A minibinder for a TrkA-N domain protein from Halorhabdus

An arginine stands at the end of a target helix, its long, positively charged side chain marking one edge of a site lined with leucines, valines and alanines. Our target is a TrkA-N domain protein from Halorhabdus, and our binder is a helical protein of 89 residues.

The target sequence: MSDDMTSRVDVVVIGRTSDVRAVAEELAASQTVVFVTDRHDQARAAERAGVSTHRTTFETGLGREGVAAEAALVATEEDAVNLLLTQHLRVRGDVDTVITRINDETRRVAFDDVATETLTPAETDVRTVRDTLEAS

The starting binder: DEEEEEEEDFGFKNKEFRDIFEEVKDIAEQIEEEVEEEEDEEEEEKAFKLFKEILRLRRKAMRKFPDSKVSVKAQAELNKIITKALEKI

Predicted structure:
Amino acid sequence: MSDDMTSRVDVVVIGRTSDVRAVAEELAASQTVVFVTDRHDQARAAERAGVSTHRTTFETGLGREGVAAEAALVATEEDAVNLLLTQHLRVRGDVDTVITRINDETRRVAFDDVATETLTPAETDVRTVRDTLEAS
Amino acid sequence: DEEEEEEEDFGFKNKEFRDIFEEVKDIAEQIEEEVEEEEDEEEEEKAFKLFKEILRLRRKAMRKFPDSKVSVKAQAELNKIITKALEKI
Repeated sequence: MSDDMTSRVDVVVIGRTSDVRAVAEELAASQTVVFVTDRHDQARAAERAGVSTHRTTFETGLGREGVAAEAALVATEEDAVNLLLTQHLRVRGDVDTVITRINDETRRVAFDDVATETLTPAETDVRTVRDTLEAS
Repeated sequence: DEEEEEEEDFGFKNKEFRDIFEEVKDIAEQIEEEVEEEEDEEEEEKAFKLFKEILRLRRKAMRKFPDSKVSVKAQAELNKIITKALEKI
């Protein structure tokens, strides 16, 4: 029977830069994707590309209840933002798979109990994200 | 009803949340002291163990107060403290 996904998203992609937005756009070709950003220009570009987009300051945009999705990618240039958003997704969003970018490797220990998978800045591309999602 | 004060920036009307917030603040201050005084492997392990306790407390707060407009502002202040602590490590 038809797949009813009205209350869930396949992947939430959170970022501030065009490379992360491109990942969201490429995933959206085959999955239900929401792109979340606090950057006006990135939100507008994603909307023009036809990707469901939510612009927020991250505290309110993920909602007080979180976001219900099967997986998430959290990839900004700020480790603290990534960590705190990841925890929000795991605790309030009921998101079981969260792939989180770590920009400073010395902080990896802080992510161990929160992120399910991690990426480096060099690994933030659609191929690696897809491979990580499929291995999860 | 007195609304002449700034809207509750201190959105800490709930004692349980305030207690968690103050504990996080105390641990963050301890992390800053640990990191600035020592630079060996044992001190780094202590700092990250303390930081994981902060994350545990934040998770507790998020589970206990999942839907509160006051906690949006309070969570922003909490997140700021945690961000600063992580940047010190």

That arginine is the target's Arg92. The binder lays its second helix across the target from Val109 to Arg92, and its third against Ala80 and Leu84. A script chooses the swaps, and each candidate is built on the running best and compared with it. Every structure and effect here is computed, by a model that predicts and rates the interface, and none is measured.

Candidate 1. We swap phenylalanine 65 to tyrosine and leucine 86 to asparagine, and the design ranks far worse, with no dependable placement on the target. Binder Phe65 had a backbone hydrogen bond to target Arg92, which tyrosine could also make. Leu86 lay against target Asp79, Ala80 and Arg107, so losing its nonpolar surface is the likelier cost.

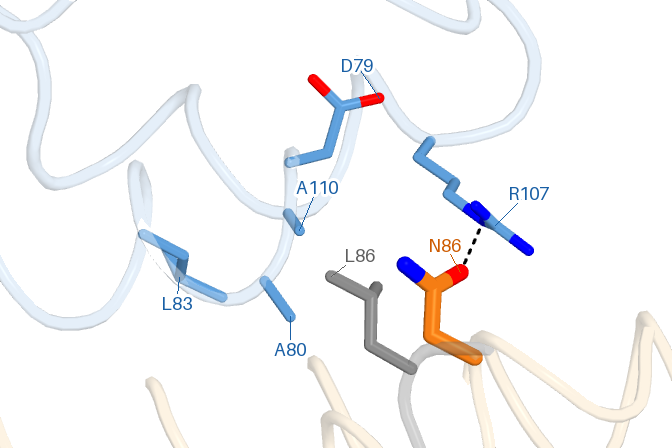
Leucine 86 to asparagine near target Asp79, Ala80 and Arg107, with the old side chain gray, the new one orange and target residues blue. In every panel, a dashed line is a polar contact in that particular model; the text follows the consensus of the predictions, so the two can differ.

Candidate 2. Methionine 62 to phenylalanine, with serine 68 to glutamate, has a strongly negative predicted effect. The model cannot settle on a pose. Binder Met62 fitted among target Gln87, His88, Val91 and Arg92, where a rigid ring may be too bulky, while Ser68 had no lasting contact.

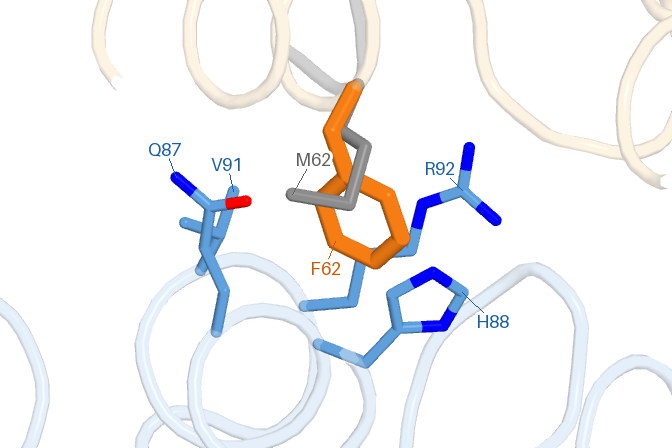
Methionine 62 to phenylalanine, overlaid on the earlier pose beside target Gln87, His88, Val91 and Arg92.

Candidate 3. With proline 66 to tyrosine and glutamine 75 to serine, the modelled interaction gets much weaker, and the docking becomes uncertain. Both original residues only grazed target Arg92, so contacts explain little. Perhaps the proline helps shape the binder's loop.

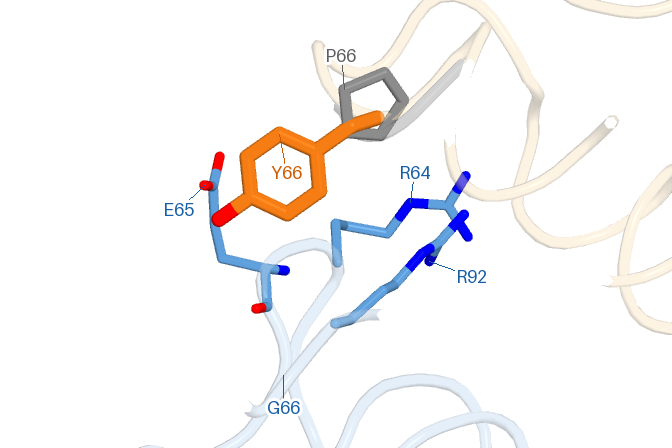
Proline 66 to tyrosine, overlaid on the earlier pose near target Arg64, Glu65 and Arg92.

Candidate 4. Leucine 55 to methionine and methionine 62 to leucine together rank far better. Binder Met55 keeps the contact with target Leu83 and the backbone hydrogen bond to Gln87, and now also presses against Leu84 and Gln87. Leu62 gives up target His88 but holds Gln87, Val91 and Arg92. Methionine's longer, flexible chain may fill the space at 55 more fully, though the credit belongs to the pair. Both swaps enter the running best.

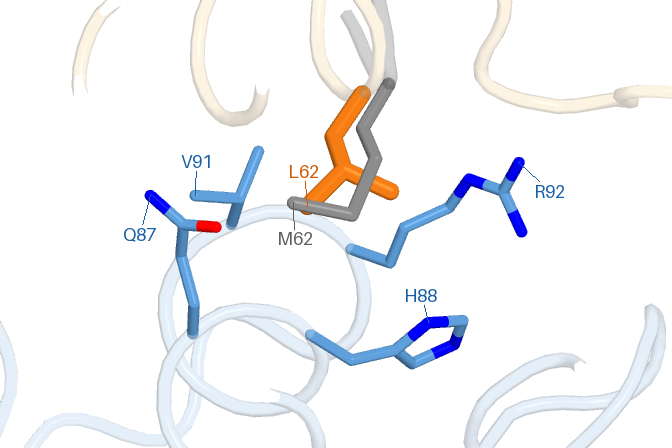
Methionine 62 to leucine beside target Gln87, His88, Val91 and Arg92.

Candidate 5. Next come lysine 52 to tyrosine and methionine 55 to aspartate, and the predicted effect is strongly negative. No reliable pose emerges. Binder Lys52 touched target Val109 and formed a salt bridge with Asp113, which tyrosine cannot do. Aspartate would also put a charge against target Leu83 and Leu84. Either could be costly.

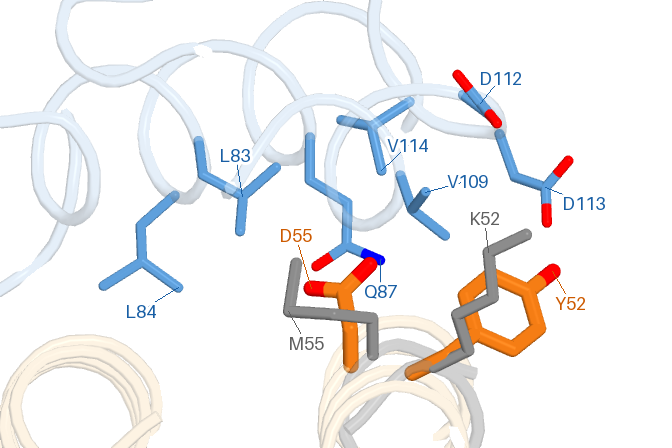
Lysine 52 to tyrosine and methionine 55 to aspartate, overlaid on the earlier pose near target Leu83, Leu84, Val109 and Asp113.

Candidate 6. Phenylalanine 48 to glutamine, with phenylalanine 65 to tyrosine, ranks about the same. Binder Gln48 keeps target Val109 but lets go of Arg107, while Tyr65 makes a backbone hydrogen bond to Arg92, which Phe65 only brushes in the running best. Neither is kept. The tolerance of tyrosine here casts more suspicion on Asn86 in the first candidate.

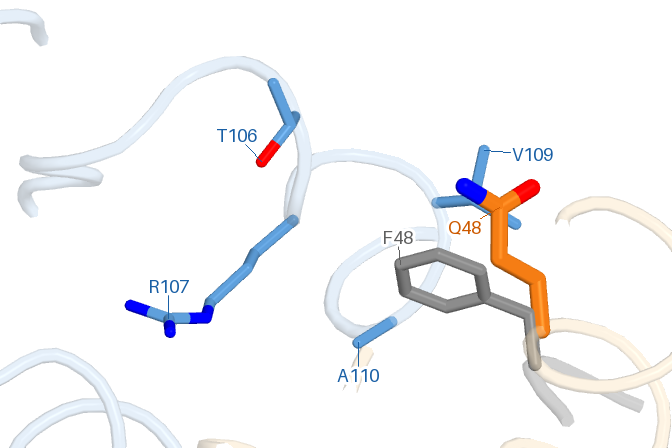
Phenylalanine 48 to glutamine near target Arg107, Val109 and Ala110.

Candidate 7. Alanine 76 to phenylalanine and leucine 86 to phenylalanine make the modelled interaction much weaker. The binder's position becomes unclear. Its Ala76 sat against target Glu59, and its Leu86 against Asp79, Ala80 and Arg107, with a backbone hydrogen bond to the last. Either spot may lack room for a ring.

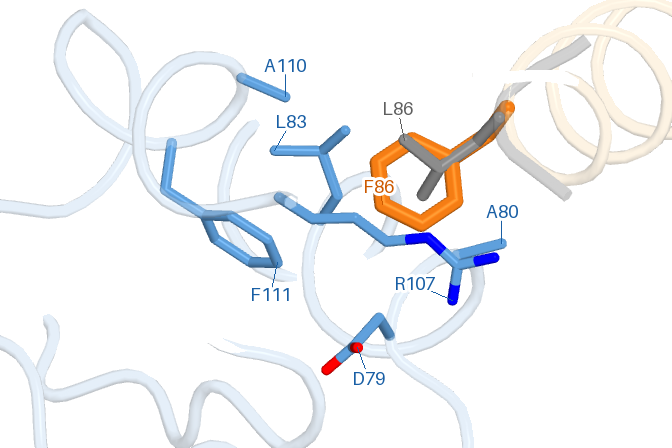
Leucine 86 to phenylalanine, overlaid on the earlier pose near target Asp79, Ala80 and Arg107.

Candidate 8. We swap methionine 55 to leucine and glutamate 87 to serine, and the result ranks far worse. Binder Leu55 retains target Leu83 and the backbone hydrogen bond to Gln87, but no longer nestles against Leu84 and Gln87. This supports a role for methionine, although binder position 87 also loses its backbone hydrogen bond to target Arg107.

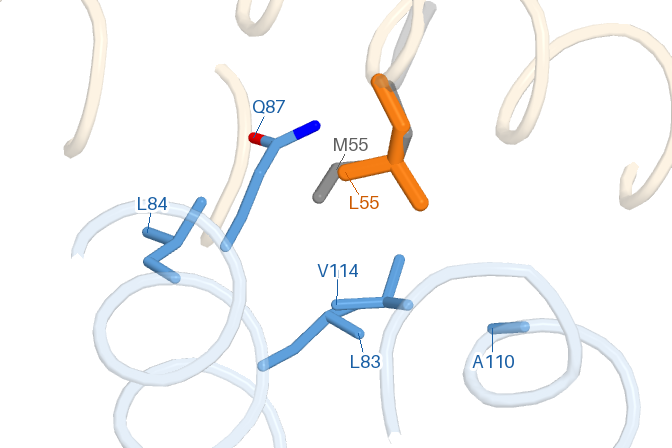
Methionine 55 to leucine beside target Leu83, Leu84 and Gln87.

Candidate 9. For phenylalanine 48 to leucine and phenylalanine 51 to tryptophan, the predicted effect is roughly neutral. Binder Trp51 still covers target Leu83 and Ala110 and adds a hydrogen bond to the Ala110 backbone, while Leu48 keeps Val109 but drops Arg107. Met55 trades target Leu84 for Val114, and Lys52 leaves Val109. Gains and losses may cancel, and the running best stands.

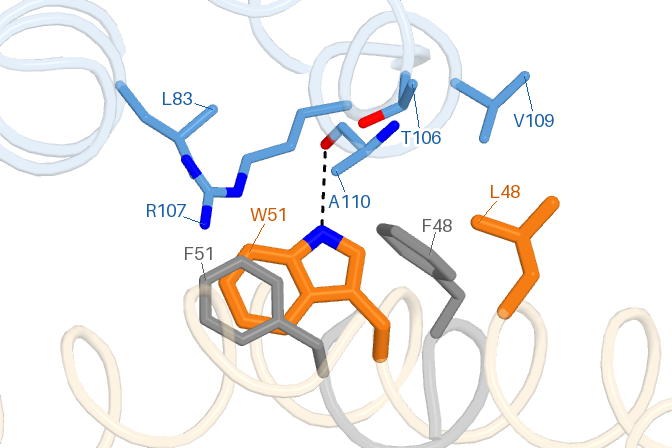
Phenylalanine 48 to leucine and phenylalanine 51 to tryptophan near target Leu83, Arg107, Val109 and Ala110.

Candidate 10. Leucine 62 to lysine, with valine 72 to isoleucine, ranks far worse and leaves the pose in doubt. Binder Leu62 rested on target Gln87, Val91 and Arg92, and Val72 on Thr60. A positive charge beside Arg92 seems more disruptive than an extra methyl group, but we cannot separate the two.

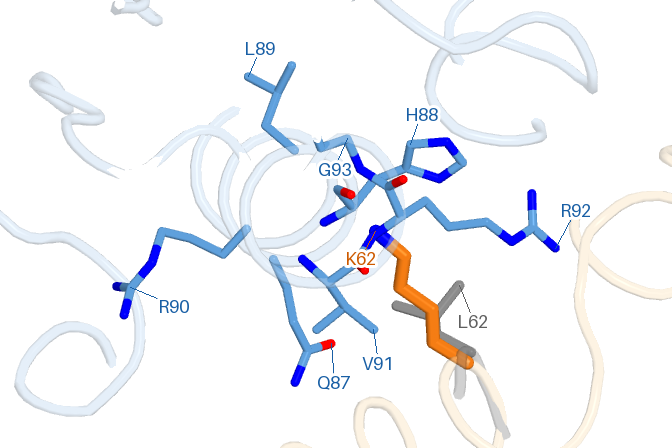
Leucine 62 to lysine, overlaid on the earlier pose near target Gln87, Val91 and Arg92.

Candidate 11. With arginine 59 to tyrosine and serine 68 to tyrosine, the modelled interaction gets much weaker. The binder shifts: its position 59 leaves target Val91 for Val81 and Leu84, Lys52 loses Val109, and Leu62 loses Arg92. Position 68 stays out of steady contact. The ring at 59 may favor a different patch at the expense of the original fit.

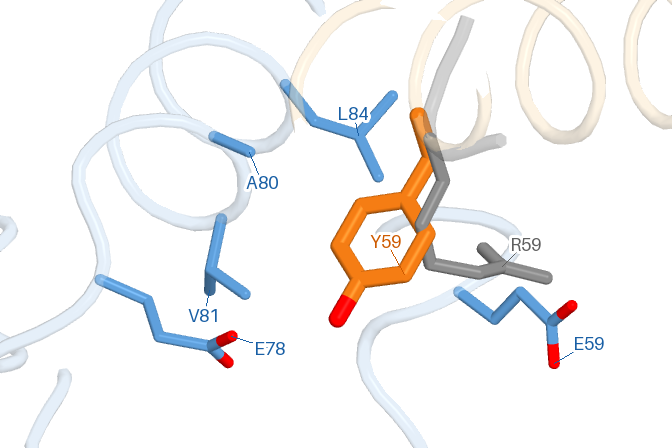
Arginine 59 to tyrosine near target Val81 and Leu84, with the old binder overlaid on the new pose.

Candidate 12. Glutamine 75 to glutamate and alanine 76 to leucine have a strongly negative predicted effect. The model finds no convincing arrangement. Binder Gln75 had no regular partner, while Ala76 touched target Glu59. Again a larger residue at 76 may crowd the target's loop, though the new negative charge nearby could also matter.

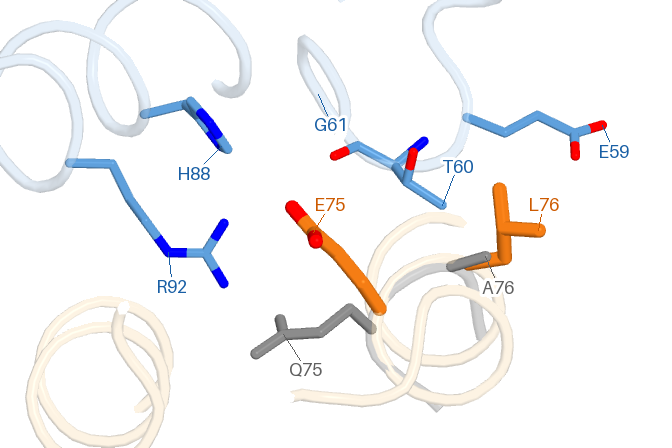
Glutamine 75 to glutamate and alanine 76 to leucine, overlaid on the earlier pose near target Glu59, Thr60 and Arg92.

Candidate 13. Arginine 58 to methionine, with alanine 76 to glycine, ranks far worse. Binder Met58 still lies on target Leu84 and Gln87, but lacks arginine's hydrogen bonds to the Leu84 backbone and to Gln87. Gly76 hardly reaches target Glu59, and Met55 loses Leu84. New contacts, from binder Arg59 to Gln87 and Leu62 to His88, apparently do not compensate.

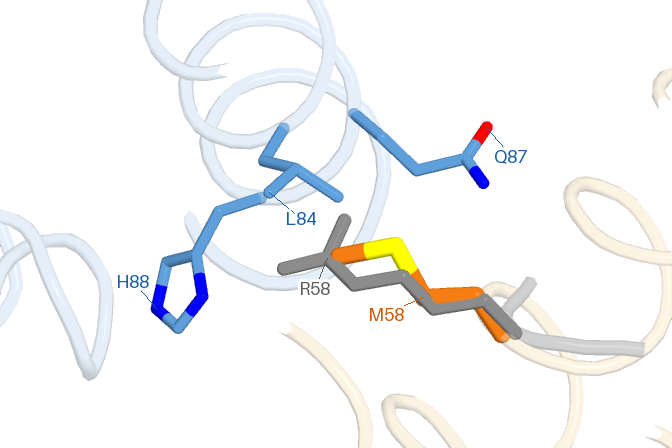
Arginine 58 to methionine beside target Leu84, Gln87 and His88.

Candidate 14. After aspartate 1 to glutamate and arginine 63 to lysine, the modelled interaction is much weaker. Binder position 1 has no stable contact either way. Lys63 only skims target Val91, where arginine rested, and Met55 slips off Leu84. These modest changes do not fully explain so large a drop.

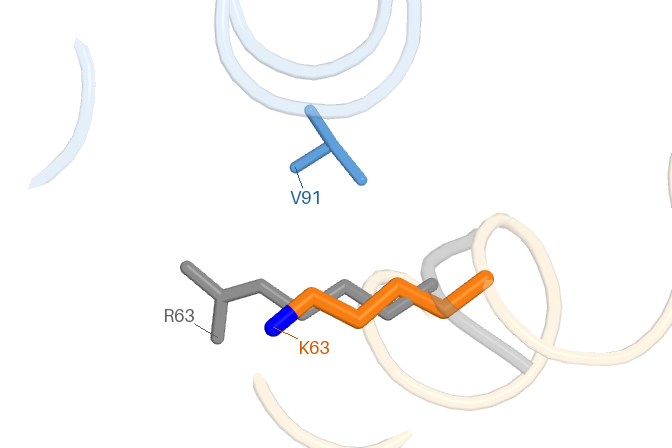
Arginine 63 to lysine beside target Val91.

Candidate 15. Lysine 52 to glutamine and arginine 58 to proline rank far worse, with no trustworthy pose. The swaps remove the groups that formed the salt bridge to target Asp113 and the hydrogen bonds to Leu84 and Gln87. Proline may also distort the binder's second helix.

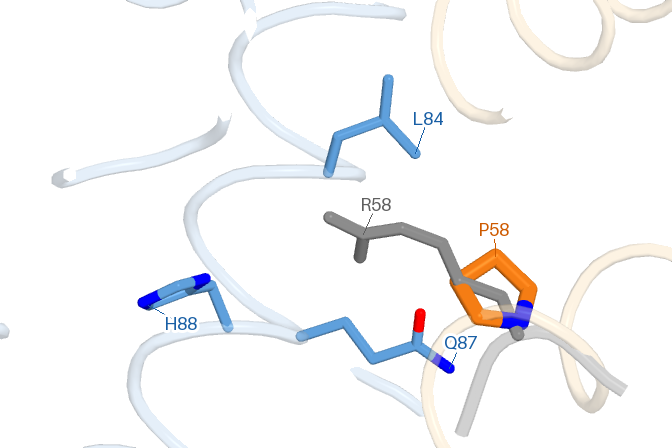
Arginine 58 to proline, overlaid on the earlier pose near target Leu84, Gln87 and His88.

Candidate 16. For arginine 59 to glutamate and alanine 76 to glycine, the predicted effect is positive. Binder Glu59 leans on target Val91 as arginine did, Gly76 has only a glancing contact with the target's own Glu59, and binder Lys52 moves its salt bridge from Asp113 to Asp112. A negative charge may suit the neighborhood of target Arg92, though the contacts show no clear cause. Both swaps join the running best. Since Gly76 is accepted here, losing Arg58 looks like the main cost in candidate 13.

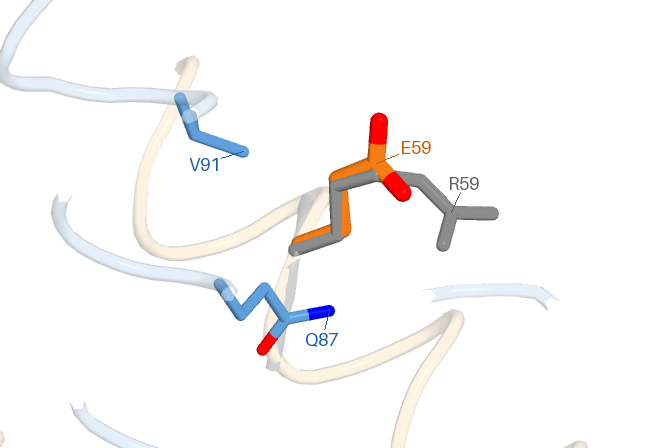
Arginine 59 to glutamate near target Gln87 and Val91.

Candidate 17. Aspartate 19 to serine, with aspartate 67 to glutamate, ranks about level. Binder position 19 has no steady partner before or after. Asp67 formed a salt bridge with target Arg92, whereas the longer Glu67 just brushes Gly63 and Arg92. The running best stays.

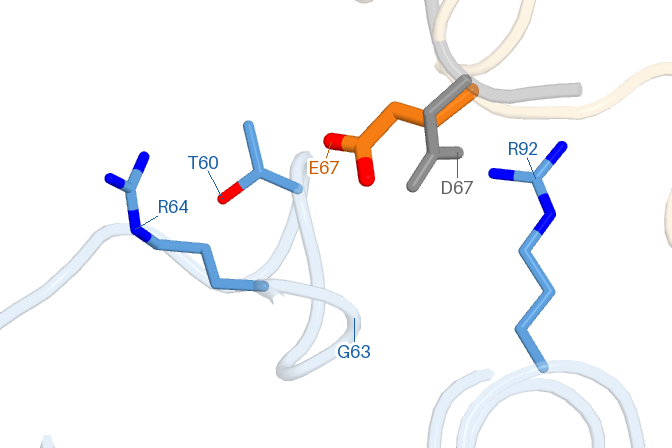
Aspartate 67 to glutamate near target Thr60, Gly63 and Arg92.

Candidate 18. Isoleucine 27 to leucine and aspartate 67 to glutamate leave the modelled interaction essentially unchanged. Binder position 27 remains out of contact, and Glu67 keeps no regular hold on the target. The salt bridge to Arg92 has twice gone without clear cost, so it appears optional. Neither swap is kept.

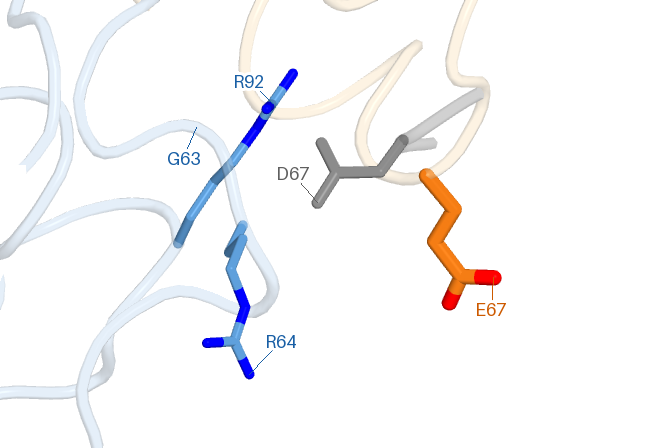
Aspartate 67 to glutamate near target Gly63, Arg64 and Arg92.

The overall best is candidate 16, carrying Met55, Glu59, Leu62 and Gly76. It ranks far better than the start, and its predicted interface is confident.

Its sequence: DEEEEEEEDFGFKNKEFRDIFEEVKDIAEQIEEEVEEEEDEEEEEKAFKLFKEIMRLREKALRKFPDSKVSVKAQGELNKIITKALEKI

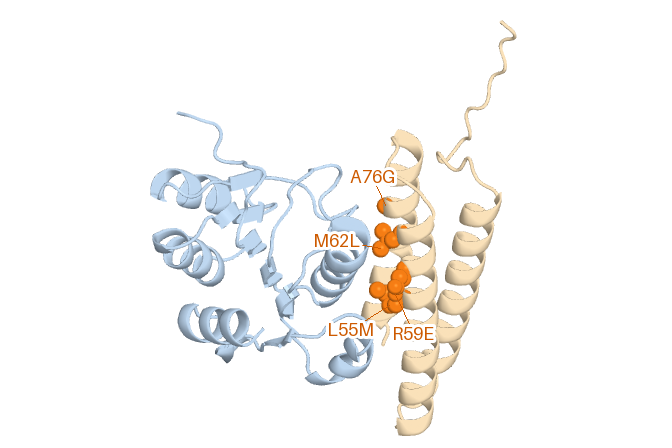
The whole final complex, with the target pale blue, the binder pale orange and side chains that differ from the start as orange spheres.

So what does this target want? Because the swaps come in pairs, each preference is an inference. At the center, the predictions favor a flexible, nonpolar methionine at binder position 55, spanning target Leu83, Leu84, Gln87 and Val114, and an arginine at 58 to hydrogen bond with Gln87 and the Leu84 backbone. They favor leucine at 62 beside target Val91 and Arg92, and leucine at 86 against Asp79, Ala80 and Arg107. An aromatic residue at 51 covers target Leu83 and Ala110.

Around that center, they favor lysine at binder position 52 facing target Asp112 and Asp113, glutamate at 59 and arginine at 63 against Val91, and a very small residue at 76. Binder positions 48, 65 and 67 allow some freedom. They disfavor a charge at 55, a ring or positive charge at 62, a ring at 59, bulk at 76, asparagine or phenylalanine at 86, and any swap that gives up the hydrogen bonds of Arg58.